Client: An isoleucine flanked by basic side chains marks this site on bacterial large ribosomal subunit protein uL24, and my starting design is an 80-residue minibinder against it.

The target is: MASGLRLRKGDEVVVIAGKDRGKRGRVQEVHPRERTVIVAGVNISKRHTKPNPTKNQKGGIVEQPRPLSIGKVMVVCPHCGQPTRVAHRIEDAVKERVCKNCGEAIVVEEST

The binder is: SNRRLRRRLRRILRDYREAVERGEESEFPLFMMAMGRIEEAAKEHGYERLLERVIDEMPADFDSFYEFLRLLVERVIRAL

Computed backbone of the complex, before any changes:
């Protein structure tokens, strides 16, 4: 079954391959079926926006991040600051992501 | 040629391992340098799309940066 659960919305990641290699960003979306993620500031394409008078939008050119393969990114541990593999562990009946480099839990505060 | 690309990829992997063993730099910058060299080699030999497909299919679970590079090189070489 899909392994996209290694990445969560709000994670900091670094791109390890492709033309955006070396860029960092926050995960905006995870698409487990497609094995892709959307990362802020990475894999950007230009889109023309439609005017939206209800929101006072005039239209124009916006930059949108496009889906990026999960194989092209690694999580940056917020505790040790290193790009790392993620393990899963059950602690006190709670499934946690753990940094394989430093052993600390990888926590994202976006959920609340 | 494919033979030259195979030899170059193996050299990149060996250079990475030796640099890590010297211990003078953090492993991640060395890993990123190795990735860049692999991508450049594939591009120069006309295999940029092949490399992209191999990367897209890489498992997400690795023991180390070295193991990722070793598997990547191995899969590219096999696909040539």

How do they meet?

Consultant: All structures and binding effects here come from computation, so none is an experimental observation. That isoleucine, target I16, is surrounded by binder F28, F31 and M32 from helix 2 and F68 from helix 4. Binder M35, E39 and I55 rest against target A17, while binder E39 and D61 form salt bridges with target R21 and R85, respectively.

Client: What happens with the binder mutations M35V, D56L and F68N?

Consultant: Predicted binding is far weaker. In the parent, meaning the best design so far, M35 and F68 cover target A17 and I16, while D56 in helix 3 only grazes the target. Shrinking those two hydrophobic side chains may remove useful packing, but the variant has no reliable placement to inspect.

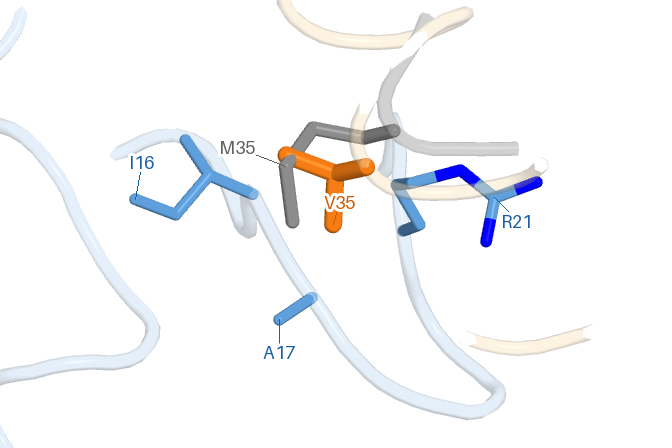
M35V is shown near target I16, A17 and R21, with the old side chain gray, the new one orange and target residues blue. Here and below, any dashes link polar atoms that lie close in one sampled model; the description keeps to bonds found in a majority of the models.

Client: How about E39D, D56F and F65Y?

Consultant: The predicted effect is about neutral. The shorter D39 keeps a hydrogen bond to the target G18 backbone and the salt bridge with R21. F56 meets target S69, and Y65 stays on target M74 while bonding to the P83 backbone. Positions 39 and 55 both leave target A17, perhaps offsetting those gains. The parent stays.

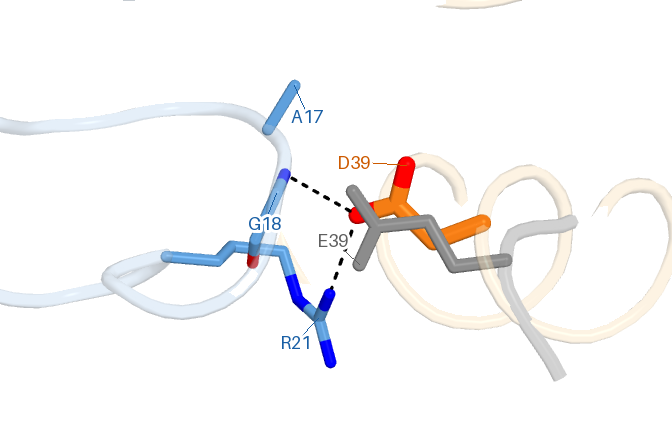
E39D is shown with target A17, G18 and R21.

Client: And I55V in helix 3, with A60E and D61E in the following loop?

Consultant: Predicted binding is essentially unchanged. Where A60 makes little contact, E60 lies against target L5, R6 and I70, hydrogen-bonds with R6 and pairs with R35. The acid at 61 switches from target R85 to R6, and the smaller V55 keeps target A17 but loses K72. The added contacts bring no net benefit, and the variant is set aside.

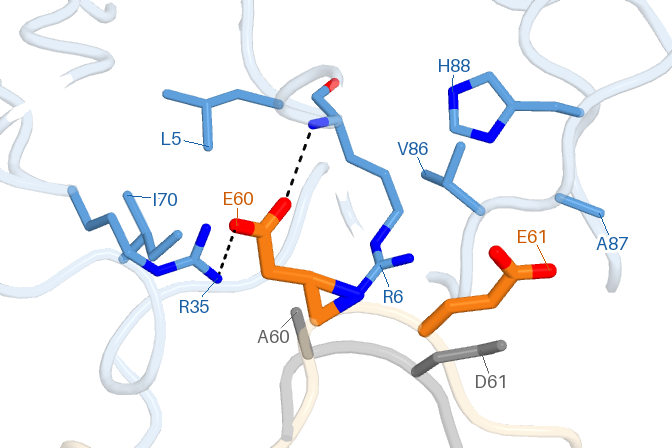
A60E and D61E are shown with target residues including L5, R6, R35 and I70.

Client: What does M32W do alone?

Consultant: It leaves predicted binding about the same. Methionine touches target I16 and R21; the broad tryptophan ring also reaches V14, V15 and G22, and its backbone bonds to R21. However, binder M35 leaves target A17 and binder E39 loses its salt bridge, which may cancel the advantage. The parent is unchanged.

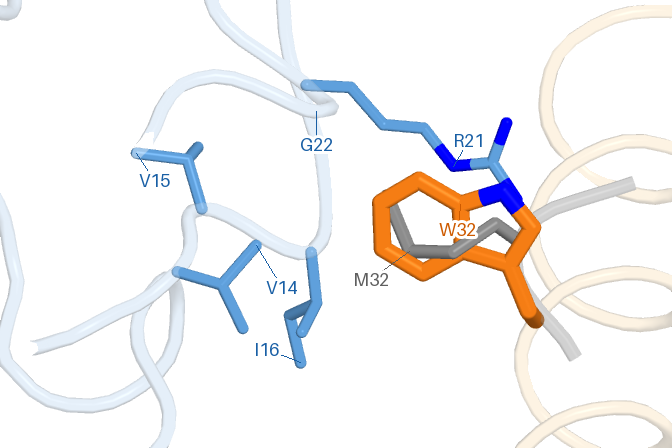
M32W is shown with target V14, V15, I16, R21 and G22.

Client: What about E39F, D61S and D63K?

Consultant: This variant is predicted to bind far more weakly. It removes the acids that pair with target R21 and R85, and puts a lysine at loop position 63, near R85. Poorer charge matching with this basic surface is a plausible cause, though no dependable complex emerges to show it.

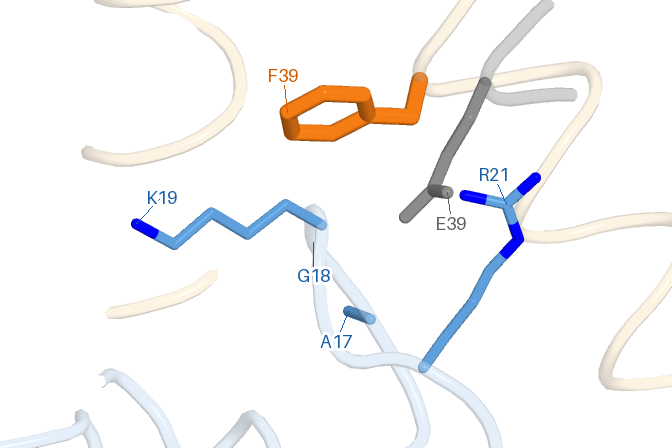
E39F is shown with target A17, G18, K19 and R21.

Client: How do M32F, I55Y and D61Q fare?

Consultant: They are predicted to impair binding severely. Rings replace the side chains that sit on target I16 and R21 and on A17 and K72, while glutamine lacks the charge that pairs with target R85. Crowding or the lost salt bridge could be responsible, but the new contacts are too uncertain to tell.

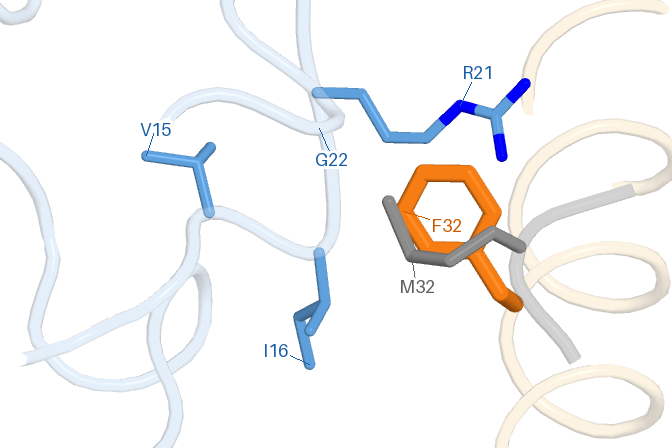
M32F is shown with target V15, I16, R21 and G22.

Client: And F28V, M32Y and A60V?

Consultant: The predicted effect is strongly negative, with no trustworthy bound arrangement. In the parent, F28 spans target V14, I16 and P83, a nonpolar stretch that valine is probably too small to cover. The mutations at M32, also on target I16, and at the lightly engaged A60 may contribute too.

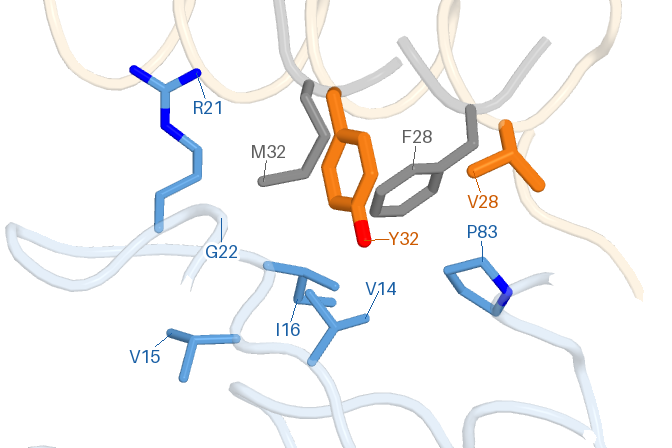
M32Y and F28V are shown with target V14, V15, I16, R21, G22 and P83.

Client: What if M32W comes with F65N and F68Y in helix 4?

Consultant: The modelled interface improves, and this variant becomes the parent. W32 keeps target I16 and R21, adding G22 and a bond from its own backbone to R21. N65 trades packing on target M74 for a hydrogen bond to R85, while binder F31 picks up M74. Y68 still covers target I16, but also touches R85 and bonds to the G71 backbone, as suits a ring with a polar tip. Since M32W alone is neutral, the gain seems to need at least one helix 4 mutation.

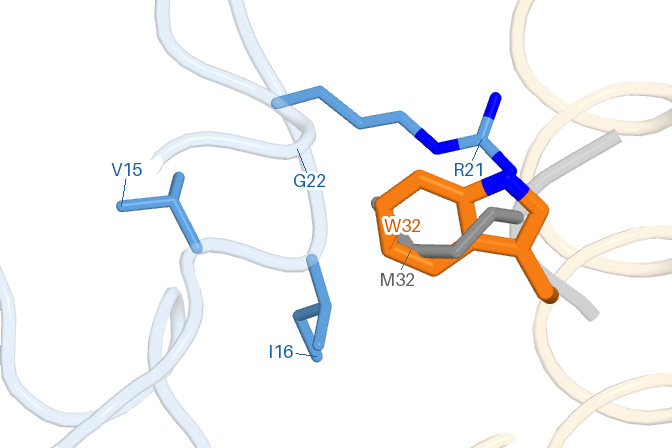
M32W is shown with target V15, I16, R21 and G22.

Client: From that parent, what do W32Q, P59Y and N65T do?

Consultant: Predicted binding becomes much weaker. Q32 only skims the patch around target I16 that tryptophan covers, and T65 touches target M74 instead of bonding to R85. Loop position 59 is marginal with either residue. Losing the ring and the hydrogen bond probably matters, but their shares cannot be separated.

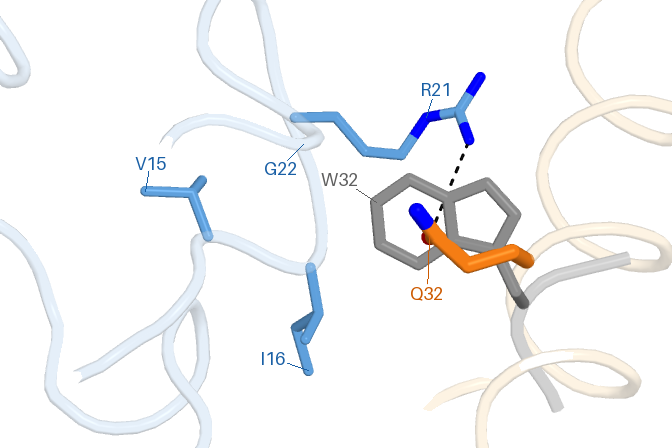
W32Q is shown with target V15, I16, R21 and G22.

Client: And F31S by itself?

Consultant: The variant is predicted to bind more weakly. F31 lies across target I16 and M74, whereas the small, polar serine makes no lasting contact. New contacts elsewhere, including a salt bridge from binder E52 to target K72, do not compensate. This single mutation suggests that hydrophobic bulk at 31 matters.

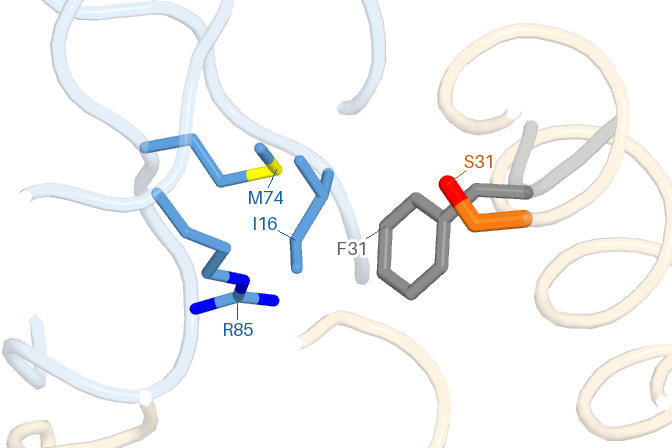
F31S is shown with target I16, M74 and R85.

Client: What about F31Y, W32Y and F62E?

Consultant: Predicted binding holds about level, so the parent stays. Both tyrosines preserve the earlier packing, with Y31 adding a hydrogen bond to target R85 and Y32 one to the target G22 backbone. Loop position 62 remains peripheral. Losses elsewhere, including binder Y68 leaving target I16, may balance the additions.

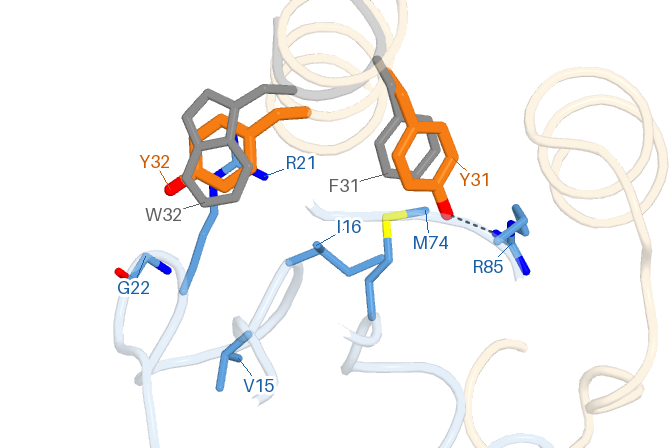
W32Y and F31Y are shown with target V15, I16, R21, G22, M74 and R85.

Client: How does D63N compare with the parent?

Consultant: There is no appreciable change in predicted binding, and D63 stays. This loop residue bonds to target K100 through its backbone, which asparagine can do as well. An added hydrogen bond to target R6 brings no evident advantage.

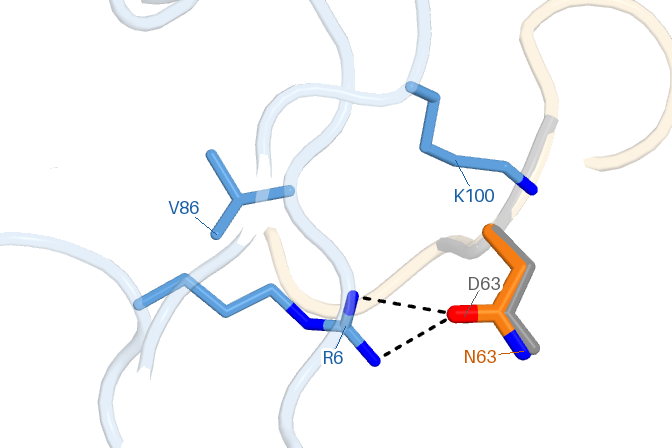
D63N is shown with target R6, V86 and K100.

Client: And I55M, P59Y and Y68E?

Consultant: Binding is predicted to be far weaker, and the binder cannot be placed with confidence. Glutamate lacks the ring that Y68 lays against target I16 and R85, a likely cost even on a basic surface. Replacing I55, which sits on target A17 and K72, or the rigid loop proline could also contribute.

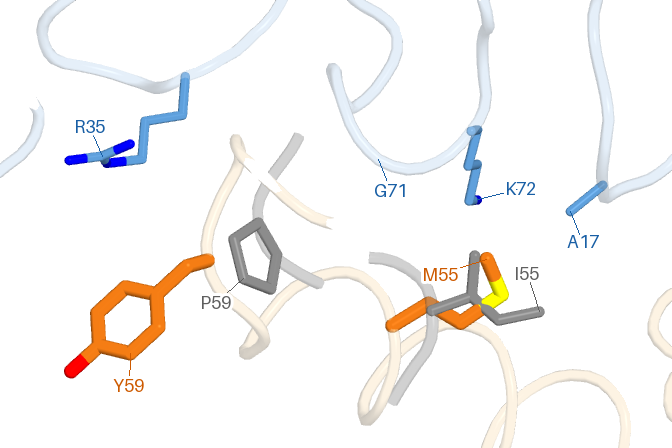
I55M and P59Y are shown with target A17, R35, G71 and K72.

Client: What does N65W do?

Consultant: The modelled interface deteriorates. Tryptophan spreads over target M74, T84 and R85 but gives up asparagine's hydrogen bond to R85. Binder F28 and F31 both lose target M74, so the large ring appears to displace neighbours that already cover it.

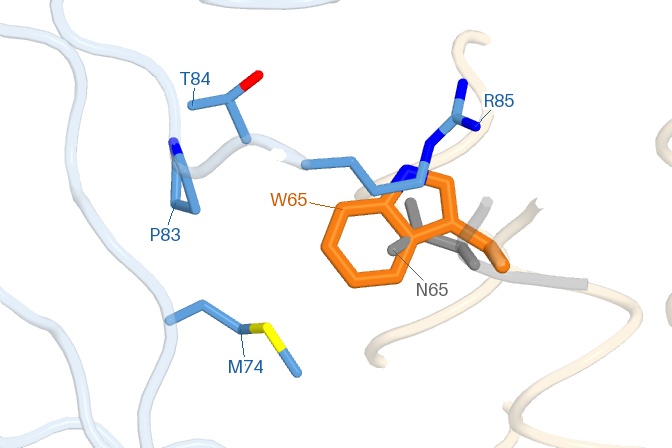
N65W is shown with target M74, P83, T84 and R85.

Client: How about D56T, D61E and L71F?

Consultant: This variant is predicted to bind more tightly and becomes the parent. The longer E61 adds a salt bridge to target R6, which D61 only rests against. T56 keeps its backbone bond to target S69, and binder E52 takes over the pairing with target K72 from D56. Position 71 in helix 4 has no steady target contact before or after, so any contribution is presumably indirect. No one mutation can take the credit.

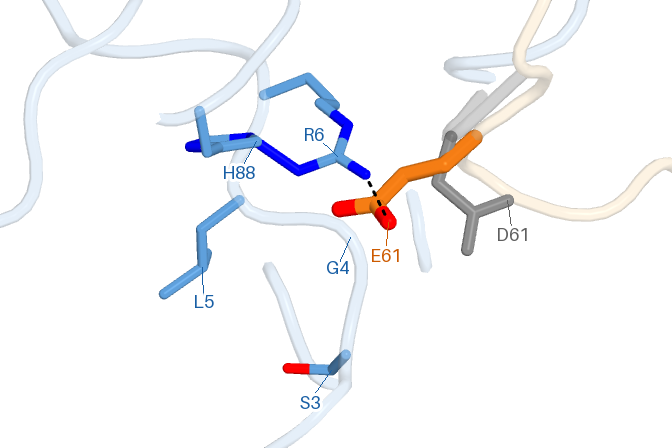
D61E is shown with target S3, G4, L5, R6 and H88.

Client: What happens with E39D, D63A and Y68K?

Consultant: The modelled interface deteriorates sharply. D39 loses glutamate's hold on target A17, G18 and R21, and K68 hardly reaches target I16 and G71, where tyrosine sits closely. The backbone at 63 switches from target K100 to R85, and binder T56 and N65 lose their hydrogen bonds. E39D and loss of the charge at 63 each occur in a neutral variant, which casts suspicion on Y68K without isolating it.

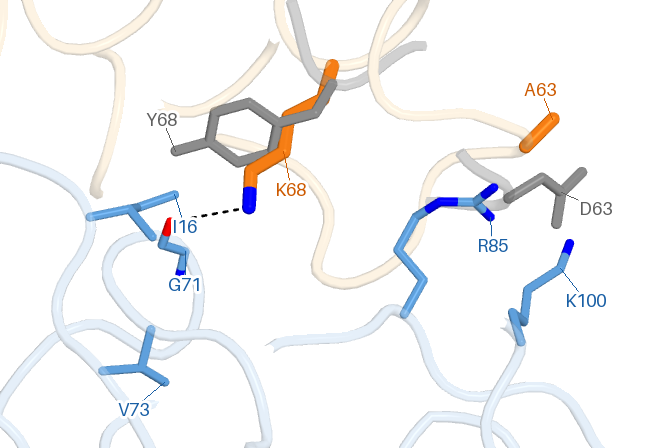
Y68K and D63A are shown with target I16, G71, V73, R85 and K100.

Client: And A60R?

Consultant: It is predicted to improve binding and is carried forward. Its own contacts do not explain why: alanine rests on target I70, while arginine merely brushes R35 and I70. The loop may settle differently, since binder I55 gains target A17 and a backbone bond to S69, and binder M58 meets target G71.

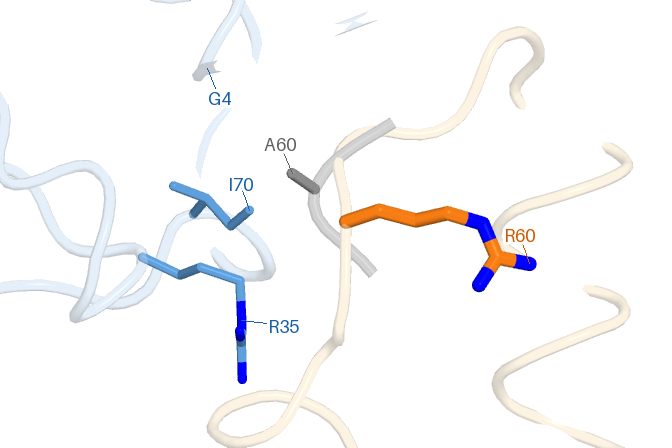
A60R is shown with target G4, R35 and I70.

Client: Which design comes out best overall?

Consultant: That variant, whose predicted binding is far stronger than the starting design's. It carries M32W, D56T, A60R, D61E, F65N, F68Y and L71F.

Its sequence is: SNRRLRRRLRRILRDYREAVERGEESEFPLFWMAMGRIEEAAKEHGYERLLERVITEMPREFDSNYEYLRFLVERVIRAL

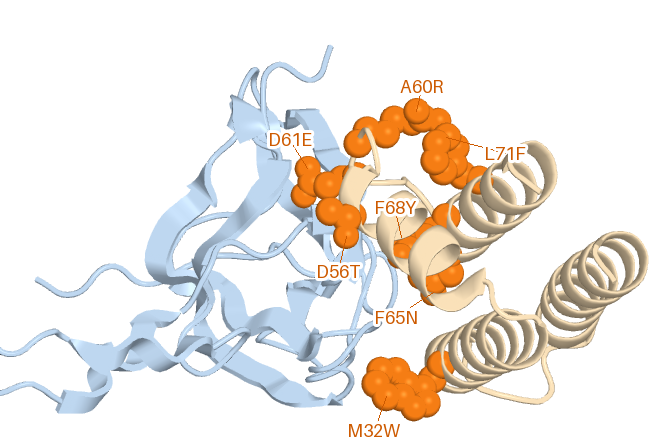
The whole final complex is shown with the target pale blue, the binder pale orange and side chains that differ from the start as orange spheres.

Client: So what does this target want from a binder?

Consultant: The predictions favor aromatic cover over target I16 and M74, supplied by binder F28, F31, W32 and Y68. The evidence is cleanest at 31, and tyrosines at 31 and 32 are tolerated in one combination. At 65, they favor a compact asparagine that bonds to target R85 over a bulky tryptophan.

Around that core, the favored design sets I55 against target A17 and directs acids at the basic rim: E52 toward target K72, and E61 and D63 toward R6. Binder E39 bonds to the target G18 backbone, while the binder backbone at 55 and 56 holds target S69. Charge matching is only a guide, since arginine is favored over alanine at 60.

The predictions argue against a small polar residue at 31 and, less directly, against removing the rings at 28, 32 or 68 or stripping several acids at once. Extra contacts often bring no predicted gain when existing ones are lost.